# Reshaping a helical minibinder against a Paenibacillus sigma factor

The starting design was a 72-residue minibinder with three helices, two of which lay against a sigma factor from an unclassified Paenibacillus. All structures and outcomes here are computed predictions, plausible but untested by experiment.

Target, possibly a single domain: MNEMDIKPWLIRMSQGDEEAFRAVYDLTRDQAYGLIYYLAPNKQEVPDIMSEVYIELIKSLDNYEQGQKFSSWFNGLIIRQVRNWKRKSWLAKESYAGKGEGSIFRTASFGVGRSSIPPE

Starting binder: QTLENFSPEQIDEARSILKDLFRSEGDPKAPKMDSKERKERFMLAWLILRGRAAAGGKGAKAAAKAAKKLSQ

Modelled complex:
């Protein structure tokens, strides 16, 4: 992304200027899409991750300090959202599917034996 | 003006709007949105999250205006 100055558009967007929303979307979309597409574990998840990035952009824009380059701040936000997405997807698979197919596990007597070791 | 106090309902609404937007870019079966409509969806998501968080402020007025436009 070039050094296009997004800051005036961010100010106009916060004032309700409808054209500023268009400009901000156009100036941020390719950066987010490219980085998410590169980092995502499944490319079919890219639209969902884009949605999370834009939710977080909206929620945390007030944390952007005008002394920072916006592209650097936004990269950090994108990377955190991809990381959060991977963690949430892992947790959702565990709770939703639970399907290691029960036939994998019937060995009740196979102690995993680590519960403890209570030397104390 | 606690911008960090977003309700789950606000977040779910904004997420649904943004999912429709980003699916329209990549899924040929999704309803088509032209570029103006996609950007209006981004604006609506902003207004849902920030207009309600500002309850009665400038965001609430902008959200009401945008909702009226969409219903006409």
């Amino acid at each position: 992304m070039n050094e296009m100055d997004i800051k005036p558009w961010l100010i106009r967007m916060s004032q309700g200027d409808e054209e500023a929303f268009r400009a901000v979307y156009d100036l941020t979309r390719d950066q987010a899409y490219g980085l998410i597409y590169y980092l995502a574990p499944n490319k079919q998840e890219v639209p969902d991750i884009m949605s999370e990035v834009y939710i977080e952009l909206i929620k945390s824009l007030d944390n952007y300090e005008q002394g920072q380059k916006f592209s650097s701040w936004f990269n950090g936000l994108i990377i955190r959202q991809v990381r959060n997405w991977k963690r949430k997807s892992w947790l959702a698979k565990e709770s939703y599917a639970g399907k290691g197919e029960g036939s994998i596990f019937r060995t009740a007597s196979f102690g995993v034996g680590r519960s403890s070791i209570p030397p104390e | 003006q606690t911008l960090e106090n977003f309700s789950p309902e606000q977040i779910d609404e904004a997420r649904s709007i943004l999912k429709d937007l980003f699916r329209s870019e990549g899924d040929p079966k999704a309803p088509k949105m032209d570029s103006k409509e996609r950007k209006e969806r981004f604006m609506l998501a902003w207004l849902i999250l920030r207009g309600r968080a500002a309850a009665g402020g400038k965001g609430a007025k902008a959200a009401a205006k945008a909702a009226k436009k969409l219903s006409q």

The binder's first helix set L18 and F22 against the target's S51 and Y54, with salt bridges from R15 to target E52 and from E25 to target R29. Its second helix laid F42 and W46 on a hydrophobic patch formed by the target's M13, F21 and I58. Each mutant was built on the current lead, initially this design, and compared with it.

## The first helix and its surroundings

The first mutant was G26L + K39D + A55K. Binder G26 and A55 had no lasting contacts, while K39 lay against target R22 and Y25 and paired with D26. The combination was predicted to be neutral and was not kept. L26 reached the target's Y33, V46 and P47, while D39 touched only R22, so new hydrophobic contact may have offset the lost salt bridge.

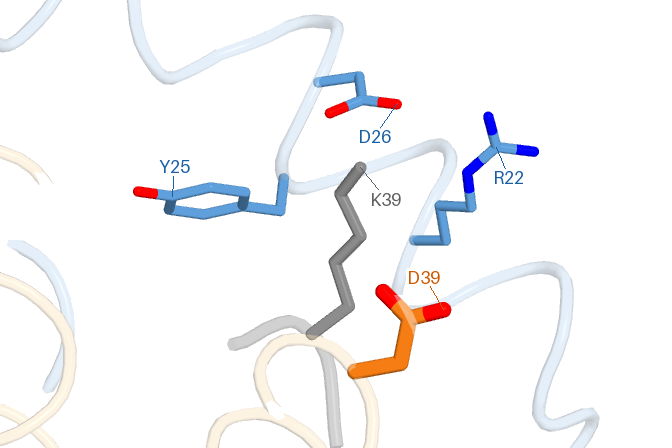
K39D beside target R22, Y25 and D26, with the old side chain gray, the new one orange and target residues blue. The close-ups each come from a single predicted structure, whose polar contacts are dashed; the discussion ignores those that don't recur across predictions.

In L21R + F22L + E25Q, all the old residues touched target Y25, with F22 also spanning P47, M50, S51 and Y54, and E25 pairing with R29. This mutant came out behind in the prediction and adopted a different pose. R21 paired with target E18, Q25 hydrogen-bonded to R22 and D26, and L22 no longer reached P47 or M50. The new polar contacts perhaps could not replace the ring's broad coverage.

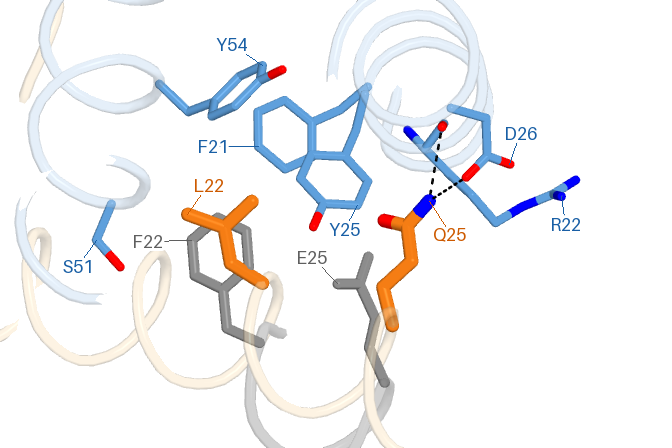
F22L and E25Q near target F21, R22, Y25 and Y54, with the old binder laid onto the new pose.

R15K + F22P + K36R changed the same ring, the arginine paired with target E52, and a lysine that grazed target R22. The predicted loss was large, and the binder could not be placed reliably. Proline lacks the amide hydrogen a helix needs, so F22P probably damaged the helix as well as removing the ring.

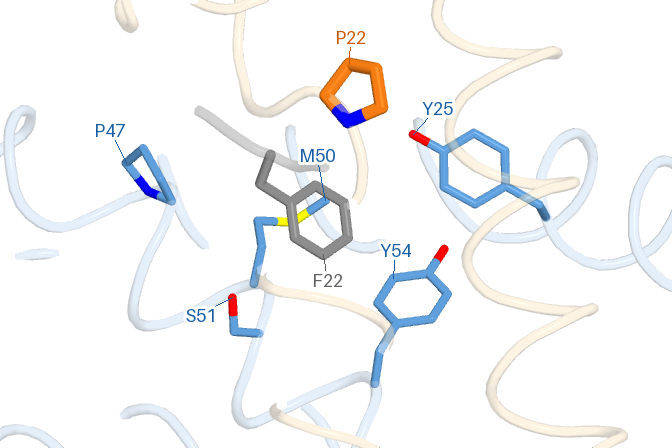
F22P near target Y25, P47, M50 and Y54, with the mutant laid onto the earlier pose.

Next came L18I + K19L + L21P. Binder L18 rested on target S51, Y54 and I55, K19 made a backbone hydrogen bond to S51, and L21 touched Y25. The calculation strongly disfavored the mutant and settled on no dependable arrangement. A mid-helix proline was again the likely cause, though the other edits may have contributed.

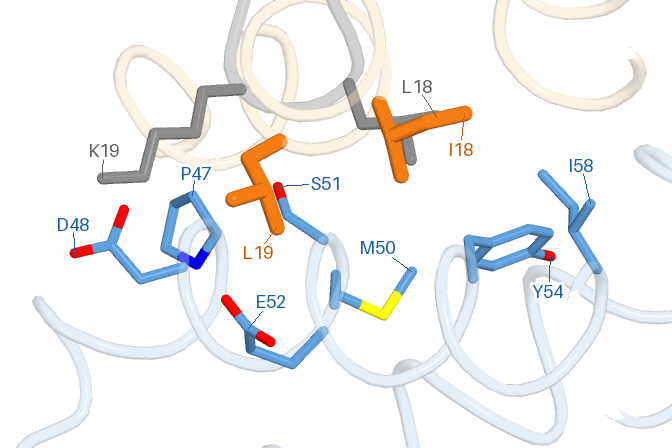
L18I and K19L near target D48, S51 and Y54, with the mutant laid onto the earlier pose.

K19L + L21P + E25S repeated two of those edits and replaced the glutamate that engaged target Y25 and R29. It was predicted to be severely deleterious, with no trustworthy placement. L18 was intact here, which pointed toward the shared edits, especially the proline.

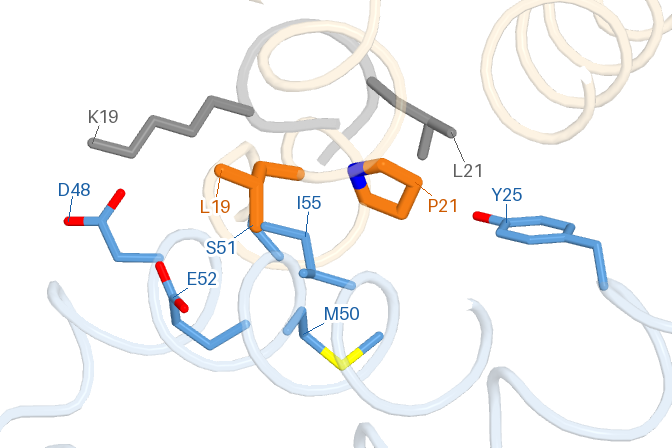
K19L and L21P near target Y25, D48 and S51, with the mutant laid onto the earlier pose.

## The hydrophobic center

W46L + L49F + R50P altered the second helix. Binder W46 covered target M13, F21, I58 and L61, L49 touched I58, and R50 engaged the I58 backbone and D62. The mutant came out far behind in the prediction, its position unresolved. Helix disruption by proline and loss of the aromatic ring were both plausible causes.

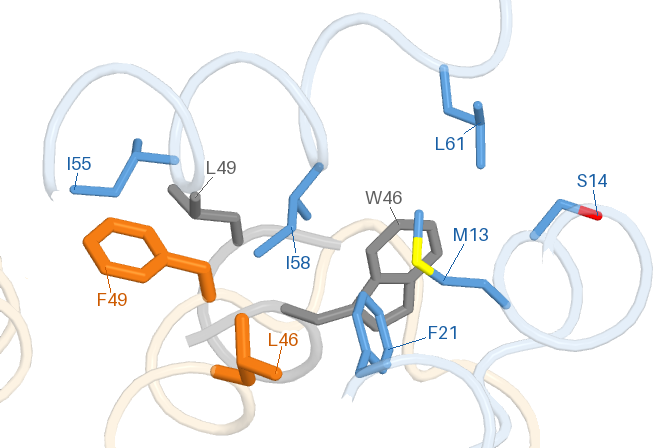
W46L and L49F with target M13, F21, I55, I58 and L61.

G26L + K39D + W46F revisited the contact-free glycine, the lysine paired with target D26, and the tryptophan over target M13 and F21. The result was a predicted gain, and it became the current lead. F46 kept target M13, F21 and I58, and L26 again reached Y33, V46 and P47. Binder R38 took over the salt bridge to target D26, while E25 lost its bridge to R29. Comparison with the neutral first mutant suggested that the smaller ring fitted better, although that mutant also carried A55K.

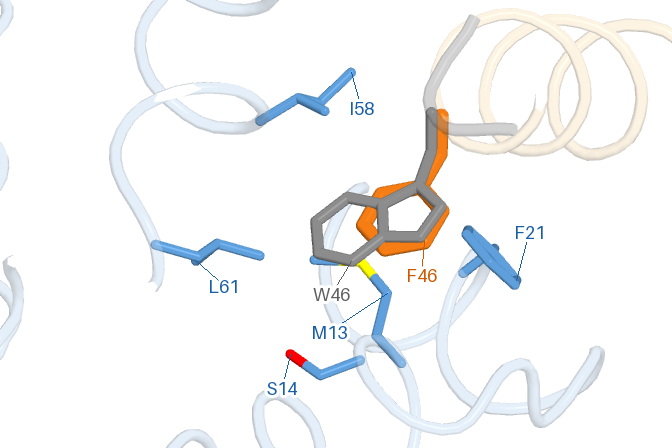
W46F with target M13, S14, F21, I58 and L61.

L18Y + L26Y + R38Y put tyrosines where the binder met target S51, Y54 and I55 (L18), Y33, V46 and P47 (L26), and Y25 and D26 (R38). The calculation disfavored it. The pose shifted, Y18 lost target Y54, Y26 lay on Y33 and M50, and Y38 hydrogen-bonded to Y25 with no bridge to D26. The bulkier rings may have pushed the helix out of register.

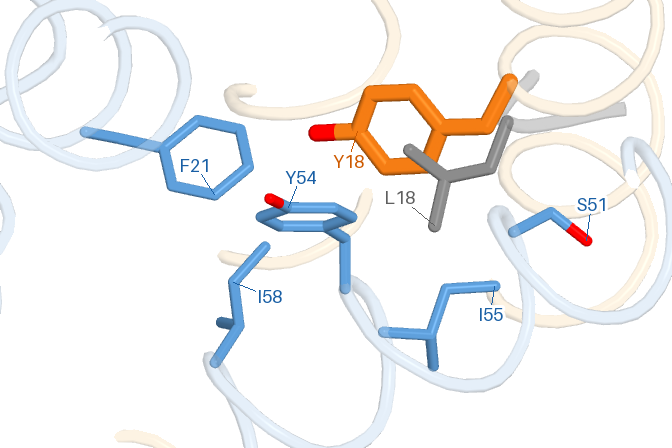
L18Y with target F21, S51, Y54, I55 and I58.

F22Q + R23Q + L49T replaced the ring between target Y25 and Y54, an arginine brushing target P47, and a leucine on target I55 and I58. A large predicted loss followed, with a shifted pose. Q22 hydrogen-bonded to target Y25 but lost S51 and Y54, Q23 touched P47, and T49 kept its predecessor's partners and added K59. A polar amide was probably a poor substitute for phenylalanine on this largely nonpolar surface.

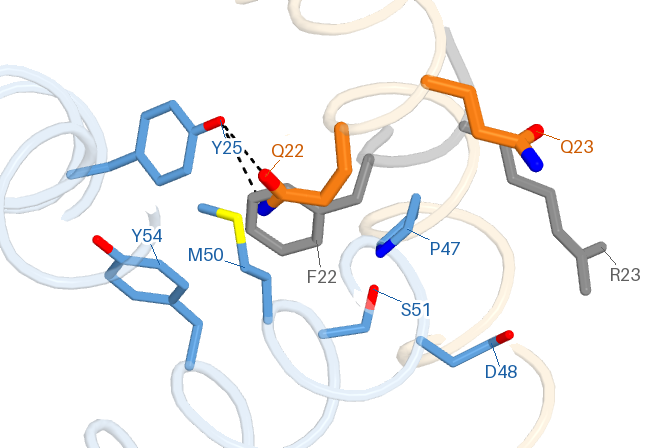
F22Q and R23Q with target Y25, P47, M50, S51 and Y54.

E4S + L49A + A62K changed that same leucine and two binder residues with no lasting contacts. It was predicted to be beneficial and became the current lead, retaining the earlier edits. A49 touched only target I58, and the pose shifted: binder F6 reached I58, I11 reached K59 and K19 reached D48, while the backbone hydrogen bonds to S51 disappeared. The small, helix-friendly alanine may have let the binder settle differently, but effects of S4 and K62 could not be excluded.

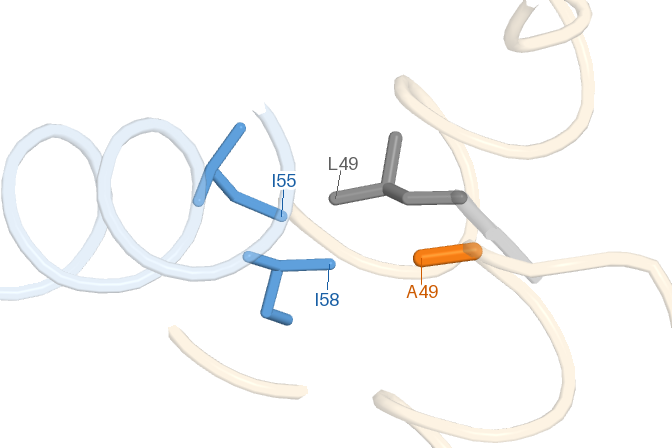
L49A with target I55 and I58.

## The binder's loops

In Q1F + F6Y + R52I, binder Q1 had grazed target D62, F6 lay on I58 and K59, and R52 hydrogen-bonded to the G16 backbone. This mutant came out behind in the prediction. F1 and I52 found no stable partners, and Y6 kept only target K59. Losing the hydrogen bond, which isoleucine's side chain cannot make, may have loosened this edge.

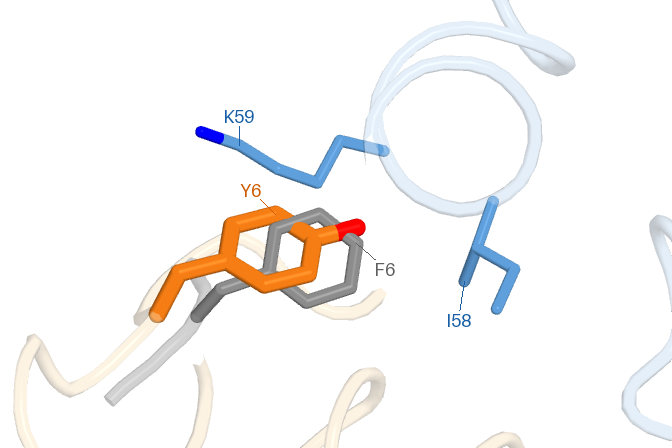
F6Y with target I58 and K59.

S7T + R52A + G59D replaced the same arginine along with two binder residues clear of the target. The calculation disfavored it. None of the new side chains made lasting contact, and binder F6 slipped off target I58, again suggesting a role for the bond to G16.

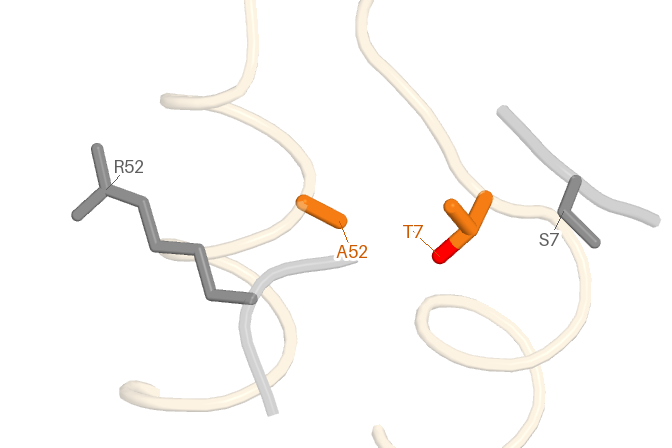
R52A and S7T, with the old binder laid onto the new pose and no target residue close enough to draw.

K19R + R52A + A64K paired that arginine edit with changes to the lysine on target D48 and a contact-free alanine. It was predicted to be deleterious. R19 still touched target D48, while A52 and K64 held nothing. Every mutant lacking R52 had lost ground, which implicated it, although it was never changed alone.

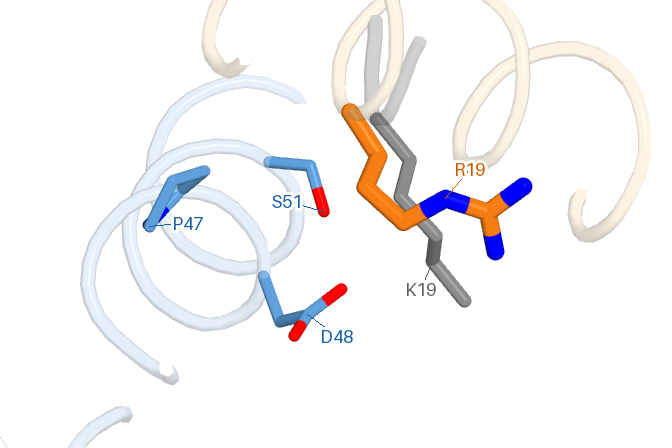
K19R with target P47, D48 and S51.

## Across the two contact helices

E13M + L26N + F46W changed a contact-free glutamate, the leucine on target Y33 and P47, and the phenylalanine now nestled among target M13, G16, D17, E18, F21 and I58. The outcome was a predicted loss. M13 on the binder touched nothing, N26 lost target P47, and W46 lost D17 and E18. Either the polar asparagine or the larger ring could have been responsible.

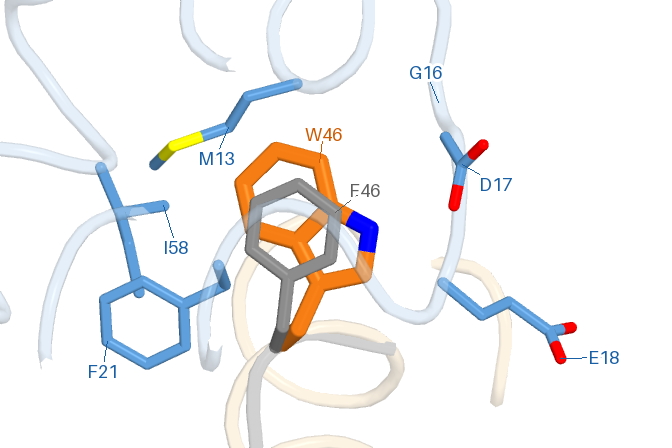
F46W with target M13, G16, D17, E18, F21 and I58.

K19R + L26M + R38K made conservative swaps at residues facing target D48, Y33 and P47, and D26, respectively. It came out level in the prediction, leaving the current lead in place. R19 kept target D48, and M26 added M50. K38 lost the D26 bridge and sat near target R22 and R29, but binder D39 paired with R22, so the changes may have balanced.

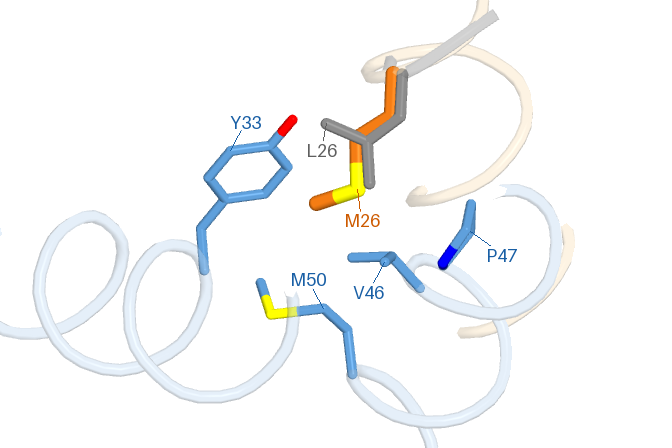
L26M with target Y33, V46, P47 and M50.

L18V + F42R + L47Q replaced binder residues resting on target S51 and I55, F21 and Y25, and E18, respectively. The calculation disfavored it heavily and gave no credible placement. F42R seemed the likeliest cause, since it put a charge against aromatic surface near target R22, though all three edits reduced hydrophobic bulk.

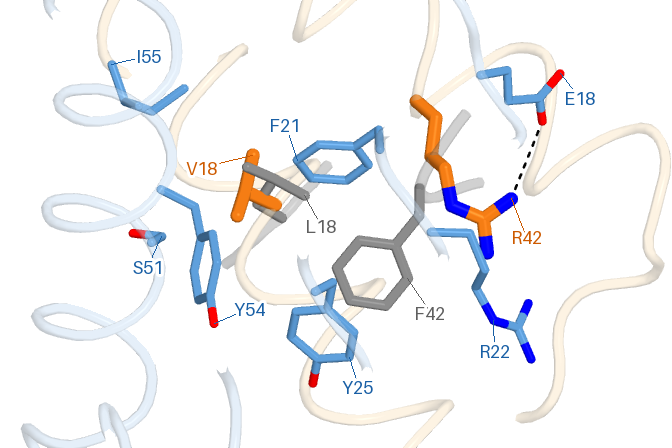
L18V and F42R with target F21, R22, Y25, S51 and I55.

## What the target wants

The best design carried E4S + G26L + K39D + W46F + L49A + A62K and came out ahead of the start, with a confidently predicted interface.

Final binder: QTLSNFSPEQIDEARSILKDLFRSELDPKAPKMDSKERDERFMLAFLIARGRAAAGGKGAKKAAKAAKKLSQ

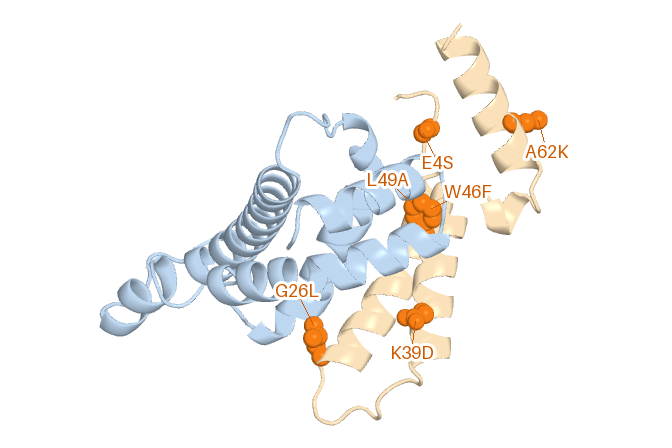
The final complex, with the target pale blue, the binder pale orange and side chains differing from the start as orange spheres.

Because edits came in groups, each preference was an inference. The predictions favored a hydrophobic center, with binder F22 between target Y25 and Y54, F42 on F21 and Y25, and phenylalanine at 46 against M13, F21 and I58. Around it, they favored leucine at binder position 18 by target I55, leucine or methionine at 26 by target Y33 and P47, and a small alanine at 49 by target I58.

At the rim, the favored design kept binder R52 on the target's G16 backbone and R15 paired with target E52. Lysine or arginine appeared tolerable at binder positions 19 and 38. The predictions disfavored mutants with prolines in the contact helices, polar replacements for F22 or F42, tyrosines crowded along the interface, or no arginine at 52.